Client: The target is an outer membrane beta-barrel protein from Paracoccus, and my starting design is a 69-residue minibinder.

Target: MRLVLRNFSGAAFAALAFLGCSLSASADDWSGCHAGVNLGAARAKSTVTDMLYDEGPYAGAAAWNGVGESVTADGTDASVGMSLGCDRQVVPMGEGALVIGGVLDIAALNTGGSAAFGGAGHDTVAAFEVNSAASLRFRAGYAQQDRFYYLTGGVTRGDIDVSARDHGGPALMQVSGGGGKSGWVIGAGVEWRVAENRTLDASLLHYDFGTLTATGEARDPAGAFPRFEHDVTVDMLRIGLNWRF

Starting binder: MKELLEAMIAAMLNLGKGDPLVTFAILVKKFVKYFLSDDDDSSSSSRRSRRSFKNADDFNDYYDRYYRR

This is the structural model for those sequences.
């Protein structure tokens, strides 16, 4: 808790400190707050590993599908989202300026996939879905005239479901997991001023939620606890429309 | 997540009311609360099997006979 809370407290404090700079100082463009909506395409990927039984009641036994097989599931679907943020123009640079800021973002994705294990053992299919993600990001970049080019990064928390189950014969195993999962996000984008108080934004984001676990007792045999670890990421390309105020 | 989403929607519907920096700070606080909530994966399991094994070797013998074909 201390390290995680300290890191969050630092990010939140840094975002608030940046927003505490005068927003009214800029006659010129990129200081101020903004709110917007966006549409995009998200590719979610899960690399699923069938964990070897190396501890517990069956230490020394093979994993559910043998030798610790890994498979990758993916899917692509549309995303929709909304954002709120505040920026400040902080240092003139040539004909433009350095701009820094913070962004709070929510996206609905409902993107996932499935993959079948192909090794020896049971006929097992792993599946996952990233339903939504919220992020708090710092952004910094170079603004010139009507364009702002930026990098962004921060922390995220998503709602993710993961599972694995036997597909053939009698159903010998079905395990699931998921829920809220925290991770990190990084990306880049460009924002174009298209009217006095409106901008169009294009961005590419990469989310890494780390590892989620589907586990539980198998239907057969008793006392086996299959464990499937899902390493989940999302890549998202999106276009948004923002109002500056 | 639901609370954060509702707060963001409310903020967008009330743009121009109040200080935007205060609004953003409130939303950041709500995000931090959401981000720090316990997010351990809840797990659910398959139905219990009637078969059991004495040890890992017994399990591996069964597995080799019936699933590694």
């Amino acid at each position: 808790m201390r390290l995680v809370l300290r890191n969050f407290s630092g990010a939140a404090f840094a975002a608030l400190a940046f927003l505490g700079c005068s927003l009214s100082a800029s006659a010129d463009d990129w200081s101020g707050c903004h709110a917007g909506v966006n549409l995009g395409a998200a590719r979610a990927k899960s690399t699923v590993t069938d964990m070897l039984y190396d501890e517990g009641p069956y230490a020394g036994a093979a994993a559910w599908n043998g030798v610790g097989e890994s498979v990758t599931a993916d899917g692509t679907d549309a995303s929709v989202g909304m954002s709120l943020g505040c920026d400040r123009q902080v240092v003139p640079m040539g004909e433009g300026a350095l701009v820094i800021g913070g962004v709070l973002d929510i996206a609905a994705l409902n993107t996932g996939g499935s993959a079948a294990f192909g090794g020896a053992g049971h006929d097992t299919v792993a599946a996952f879905e990233v339903n939504s993600a919220a992020s708090l990001r710092f952004r910094a970049g170079y603004a010139q005239q009507d364009r702002f080019y930026y990098l962004t990064g921060g922390v995220t928390r998503g709602d993710i479901d993961v599972s694995a189950r036997d597909h053939g014969g009698p159903a010998l195993m079905q395990v699931s997991g998921g829920g809220g999962k925290s991770g990190w996000v990084i990306g880049a984008g460009v924002e174009w001023r298209v009217a006095e108080n409106r901008t169009l934004d294009a961005s590419l984001l990469h989310y890494d939620f780390g590892t989620l676990t589907a586990t539980g007792e198998a239907r057969d045999p008793a006392g086996a606890f299959p464990r499937f670890e899902h390493d989940v990421t999302v890549d998202m390309l999106r276009i948004g429309l923002n109002w500056r105020f | 997540m639901k609370e954060l989403l509702e707060a963001m929607i409310a903020a967008m519907l009330n743009l121009g009311k109040g200080d935007p920096l205060v609004t953003f700070a409130i939303l950041v606080k709500k995000f931090v609360k959401y981000f720090l909530s316990d997010d351990d994966d809840s797990s659910s399991s398959s139905r219990r099997s009637r078969r059991s094994f004495k040890n890992a070797d017994d399990f591996n013998d069964y597995y080799d006979r019936y699933y590694r074909r």

Where is the site?

Consultant: It lies mostly along the barrel's strands. The binder's first two helices cover a hydrophobic patch including target Met82, Leu84, Leu104 and Ile106. A loop and short strand pass target Arg157 and Gly178, and the third helix reaches target Tyr58 and Trp64. All structures and binding effects here are computed predictions, not experimental findings.

Client: Taking the best design so far as the incumbent, what does D40Y do?

Consultant: It gives a large predicted gain and becomes the incumbent. In the binder's loop, Asp40 only grazes target Gly178. Tyr40 lies against target Gly177, Gly178, Gly179 and Leu212 and hydrogen-bonds to the Thr213 backbone. Glycines leave the sheet's surface exposed, which probably suits a flat ring. The pose shifts, and binder Asp39 gains a hydrogen bond to the backbone of target Gly180.

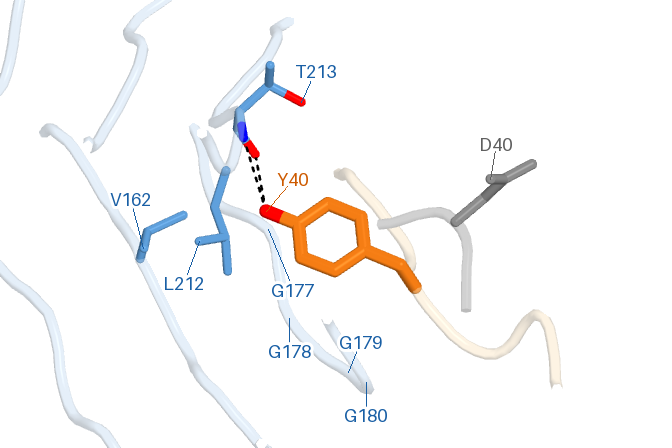
D40Y, with the old side chain gray, the new one orange, and target residues including Gly178 and Leu212 blue. These views use one predicted model apiece and draw its polar contacts as dashes; the discussion ignores those that don't recur across predictions.

Client: What about F31L+F35I+F59M+Y62Q?

Consultant: Computed binding goes down sharply. In the incumbent's second helix, Phe31 covers target Leu104, Leu136 and Val155, while Phe35 meets target Val155 and Thr156. In its third, Phe59 touches target Tyr58 and Trp64, and Tyr62 has no steady partner. The mutant cannot be placed reliably. Losing broad aromatic surfaces may be responsible, but no single change is isolated.

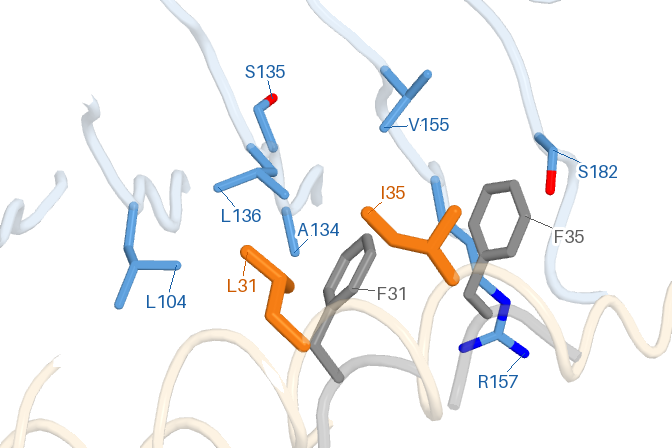
F31L and F35I near target Leu104, Leu136 and Val155.

Client: And F24L+D39H?

Consultant: That is a large predicted loss. Phe24, in the binder's second helix, spans target Leu84, Gly85, Cys86, Gly102 and Val103, whereas leucine reaches only Cys86. Binder His39 makes a backbone hydrogen bond with target Gly180 but lacks aspartate's salt bridge to target Arg157. Either change could account for the result.

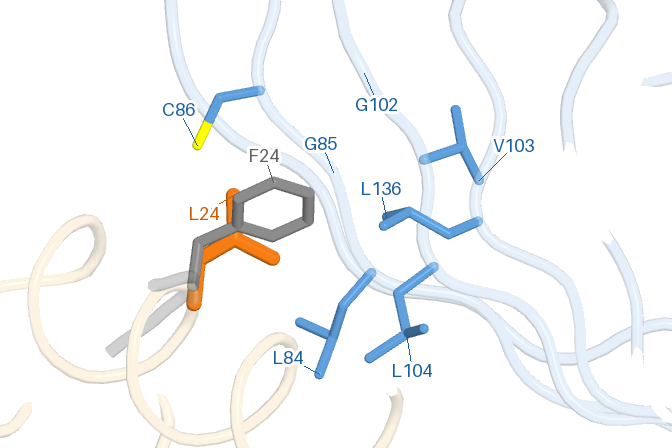
F24L beside target Leu84, Cys86 and Gly102.

Client: How does F59H+N60I+Y62E+R69Q fare?

Consultant: Predicted binding is about level, so the incumbent stays. As the pose shifts, binder residue 59 leaves target Tyr58 and Trp64 for Gly112, Gly113 and a hydrogen bond to Glu129. Binder residue 60 trades target Ala61 for Val125, Ala127 and Arg165. The other two positions still lack steady contacts. The third helix seems to exchange one comparable resting place for another.

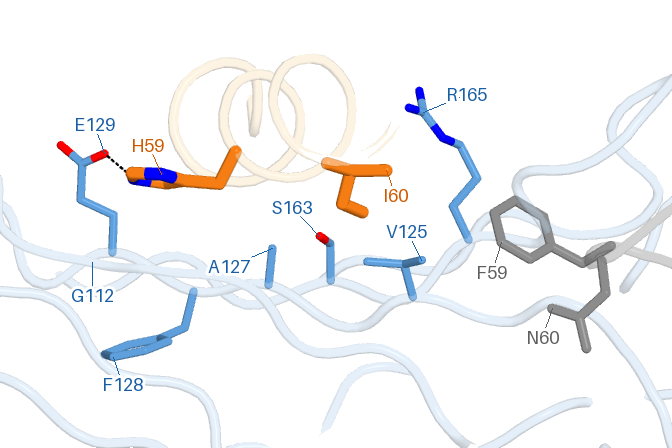
F59H and N60I near target Val125, Glu129 and Arg165, with the old binder laid onto the new pose.

Client: What happens with S43H?

Consultant: Computed binding hardly moves, and the change is not kept. In the binder's strand, both residues pair with the backbone of target Ser176 and make a further hydrogen bond to it, so the ring apparently adds little.

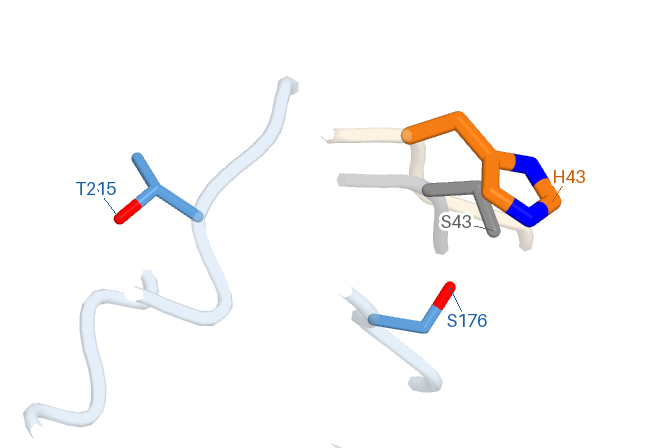
S43H beside target Ser176 and Thr215.

Client: And Y40D+S52D?

Consultant: It is expected to reduce affinity greatly. Binder position 40 gives up its packing on the target's glycines and Leu212, the pose shifts, and binder Asp39 and Asp41 lose hydrogen bonds to the target backbone. Binder loop residue 52 loses only a glancing contact with target Tyr58, making tyrosine's removal the likelier cause.

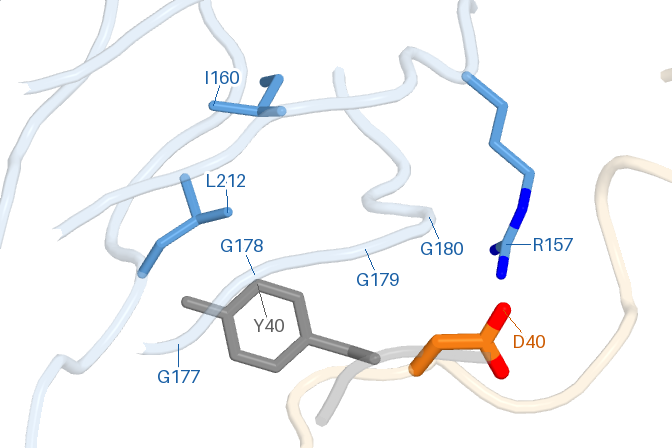
Y40D near target Gly177, Gly178, Gly179 and Leu212.

Client: What does L15M+S44D+S49K+R50A give?

Consultant: A predicted gain, and all four changes enter the incumbent. In the binder's first helix, Met15 keeps target Phe245 and adds Ala35. In its strand, Asp44 retains target Gly216 and Glu217 and adds Val175. In the following loop, Lys49 brushes target Arg219, while position 50 stays free. The extra packing may explain the gain, though the credit cannot be divided.

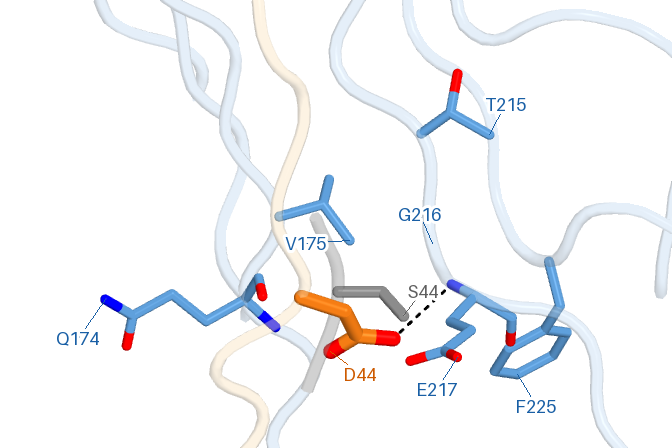
S44D beside target Val175, Gly216 and Glu217.

Client: How about A11E+Y40I+D44E+F59Y?

Consultant: This mutant shows a large predicted loss and has no dependable pose. In the binder, Glu11 puts a charge where alanine skims hydrophobic target Leu84, and Ile40 replaces the ring lying on the glycines. The other changes alter residues touching target Val175 and Trp64. The first two are plausible culprits, but neither is isolated.

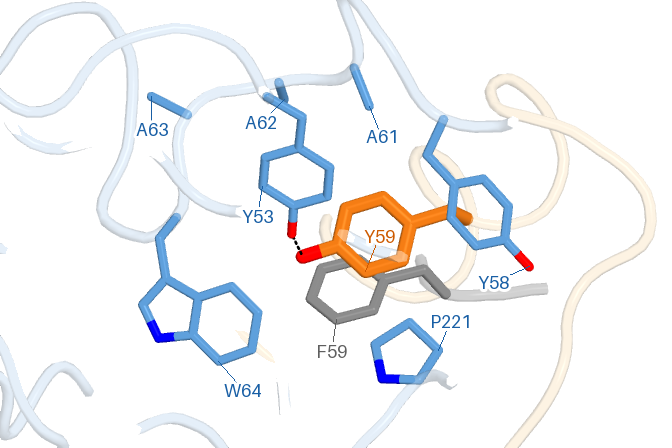
F59Y near target Tyr58, Trp64 and Pro221.

Client: What does S37E do?

Consultant: Computed binding goes down. This binder loop residue keeps its backbone hydrogen bond to target Arg157, but the pose shifts. Despite some new contacts nearby, binder Asp39 and Asp41 lose their hydrogen bonds to target Gly180 and Gly178. An extra acid near arginine looks attractive, yet here it seems to unsettle the loop.

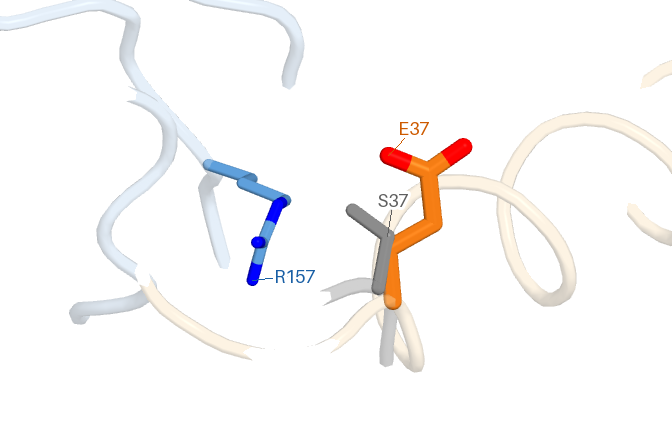
S37E beside target Arg157.

Client: And F35S?

Consultant: The predicted loss is large. Binder Ser35 preserves the backbone hydrogen bonds to target Arg157 and Ser182, but packing against Val155, Thr156 and Ser182 disappears and the pose moves. This lone change suggests that the second helix needs a bulky side chain at its end.

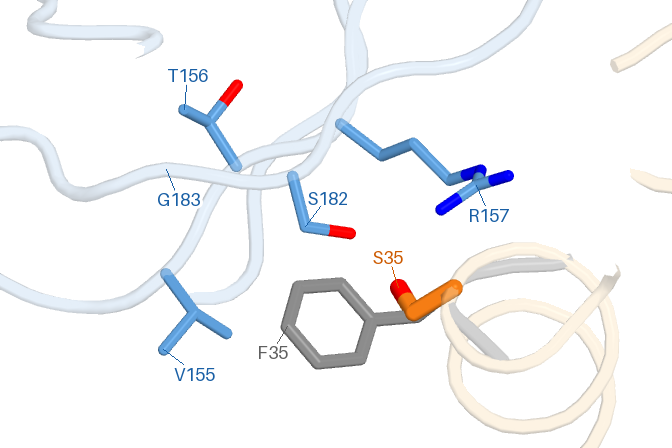
F35S near target Val155, Thr156 and Ser182.

Client: What about F24N?

Consultant: Expected affinity is roughly unchanged, and the incumbent stands. Binder Asn24 leaves the patch around target Leu84 and Cys86, instead touching target Phe18 and hydrogen-bonding to Ser22. Binder Leu21 also moves onto that N-terminal stretch. These contacts may compensate, so the result does not show that the original patch welcomes polar groups.

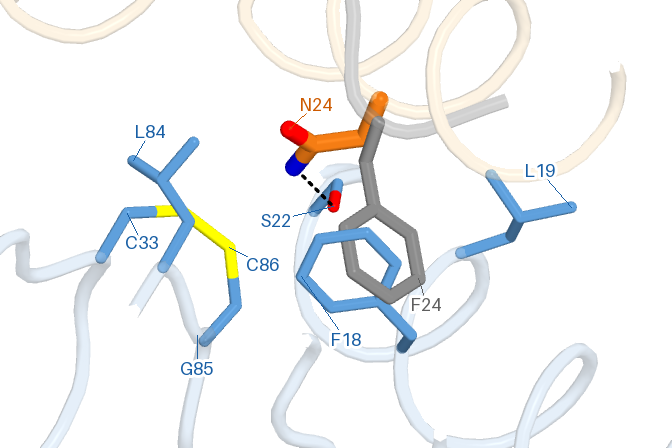
F24N with target Phe18, Ser22, Leu84 and Cys86.

Client: How does I9F+M15Q compare?

Consultant: It is expected to reduce affinity. Both changes sit in the binder's first helix. Phe9 touches target Met82 just as isoleucine does, while Gln15 keeps target Phe245 but loses Ala35. A polar amide may suit that greasy surface poorly, although the larger residue at binder position 9 could contribute.

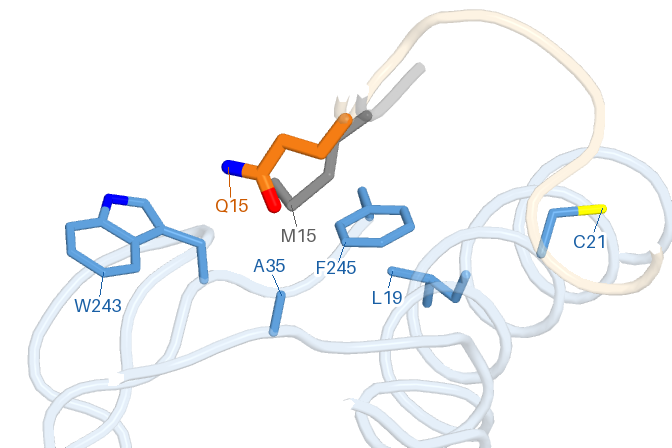
M15Q near target Ala35 and Phe245.

Client: And S45G?

Consultant: Computed binding holds about steady, so serine stays. Glycine in this binder loop loses one hydrogen bond to target Gln174 but keeps the backbone pairing, which is probably the more useful interaction.

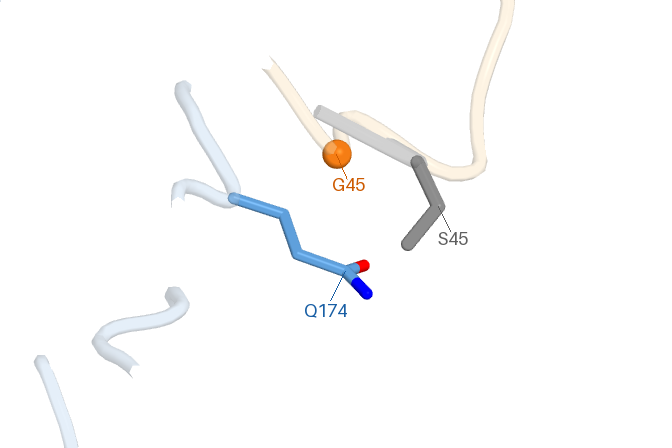
S45G beside target Gln174.

Client: What comes of D39Y?

Consultant: A large predicted loss. Binder Tyr39 rests on target Gly179 and Gly180 but forfeits the salt bridge to Arg157 and the hydrogen bond to Gly180. The pose shifts, and binder Tyr34 and Phe35 each lose a contact. Charge pairing appears to matter here, even though tyrosine suits the position next door.

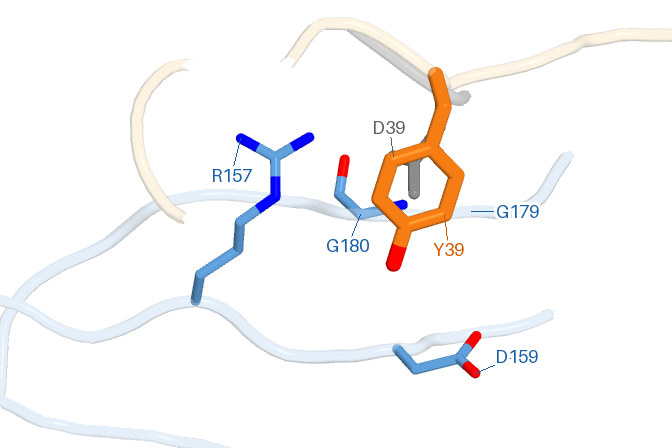
D39Y near target Arg157, Gly179 and Gly180.

Client: What about F59L?

Consultant: It is predicted to be about neutral and is not carried forward. Binder Leu59 keeps target Trp64 and adds Tyr58, while binder Tyr63 gains a hydrogen bond to target Trp64. This third-helix position apparently does not require a ring.

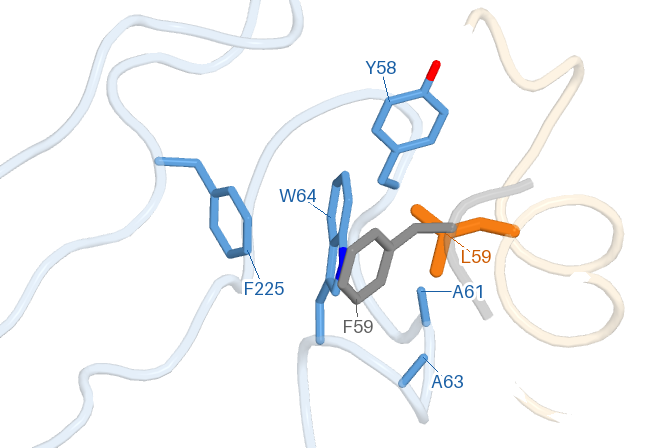
F59L beside target Tyr58 and Trp64.

Client: And A25L+L27A?

Consultant: Computed binding goes up, making this mutant the incumbent. In the binder's second helix, position 25 has no steady target contact before or after, and Ala27 only grazes target Leu84 and Leu104, where leucine packs closely. Meanwhile, binder Ala11 and Met15 gain contact with target Leu84. The smaller side chain may let the first helix settle, but the contacts do not fully explain the result or separate the changes.

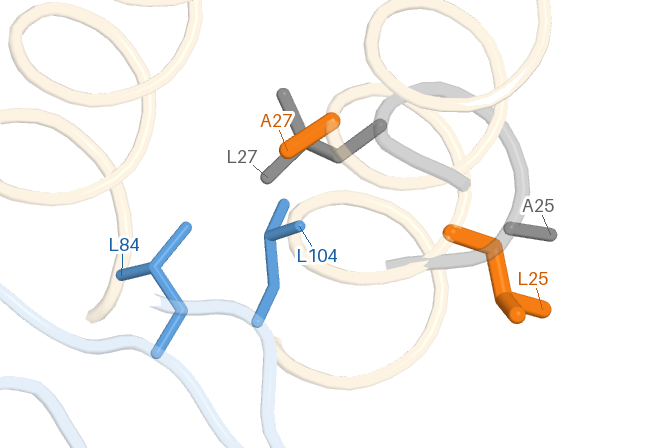
A25L and L27A with target Leu84 and Leu104.

Client: How does M1Q+S45E fare?

Consultant: It brings a predicted loss. At the binder's tip, Met1 lies against target Ile106 and Ser132 through Ala134, a patch glutamine hardly reaches. Binder Glu45 loses the hydrogen bonds to target Gln174, and neighboring strand residues lose theirs to target Ser176 and Glu217. Both regions loosen, so either could be responsible.

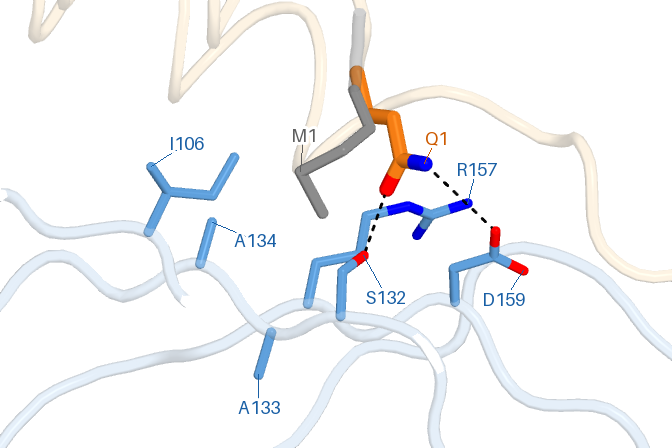
M1Q near target Ile106, Ser132 and Ala134.

Client: What does F31P do?

Consultant: It is expected to reduce affinity sharply. Binder Pro31 retains only target Leu104, losing Ala134, Ser135, Leu136 and Val155, and the pose shifts. Proline also lacks the backbone NH used in helical hydrogen bonding, so it probably distorts the second helix as well as shrinking the contact.

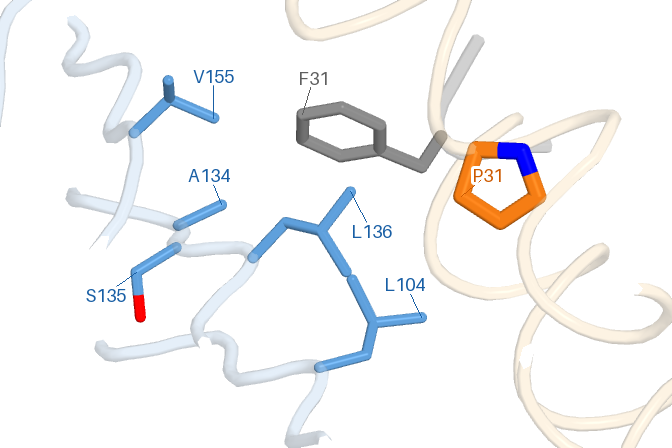
F31P near target Leu104, Leu136 and Val155.

Client: Which design is best overall?

Consultant: The incumbent carrying L15M+A25L+L27A+D40Y+S44D+S49K+R50A, a large predicted gain over the start with a confidently modelled interface.

Final binder: MKELLEAMIAAMLNMGKGDPLVTFLIAVKKFVKYFLSDDYDSSDSSRRKARSFKNADDFNDYYDRYYRR

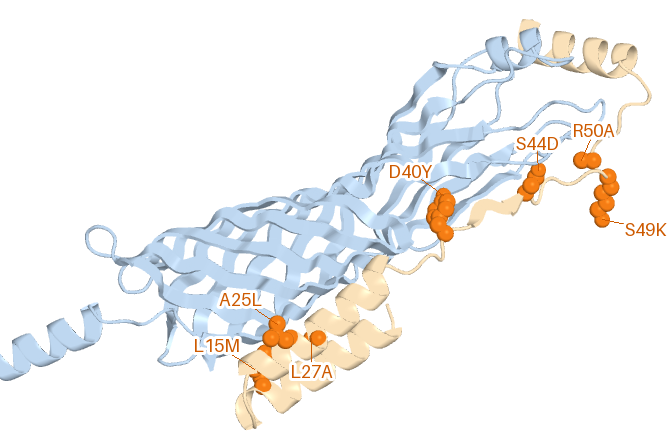
The final complex, with the target pale blue, the binder pale orange and side chains that differ from the start as orange spheres.

Client: So what does this target want from a binder?

Consultant: The predictions favor broad hydrophobic contact with the barrel wall beside a well-placed loop. On the binder, the clearest preferences are Tyr40 over the target's glycines, acidic Asp39 opposite target Arg157, and bulky Phe31 and Phe35 around target Val155. Evidence from combined changes also favors methionine at binder positions 1 and 15, and small Ala27 together with Leu25. Backbone pairing with target Gln174, Ser176 and Gly178 appears worth preserving.

Binder positions 24, 43, 45 and 59 each tolerate at least one substitution, though at 24 this comes with different target partners. The predictions disfavor proline at binder position 31, serine at 35, glutamate at 37, and giving up either the charge at 39 or the ring at 40.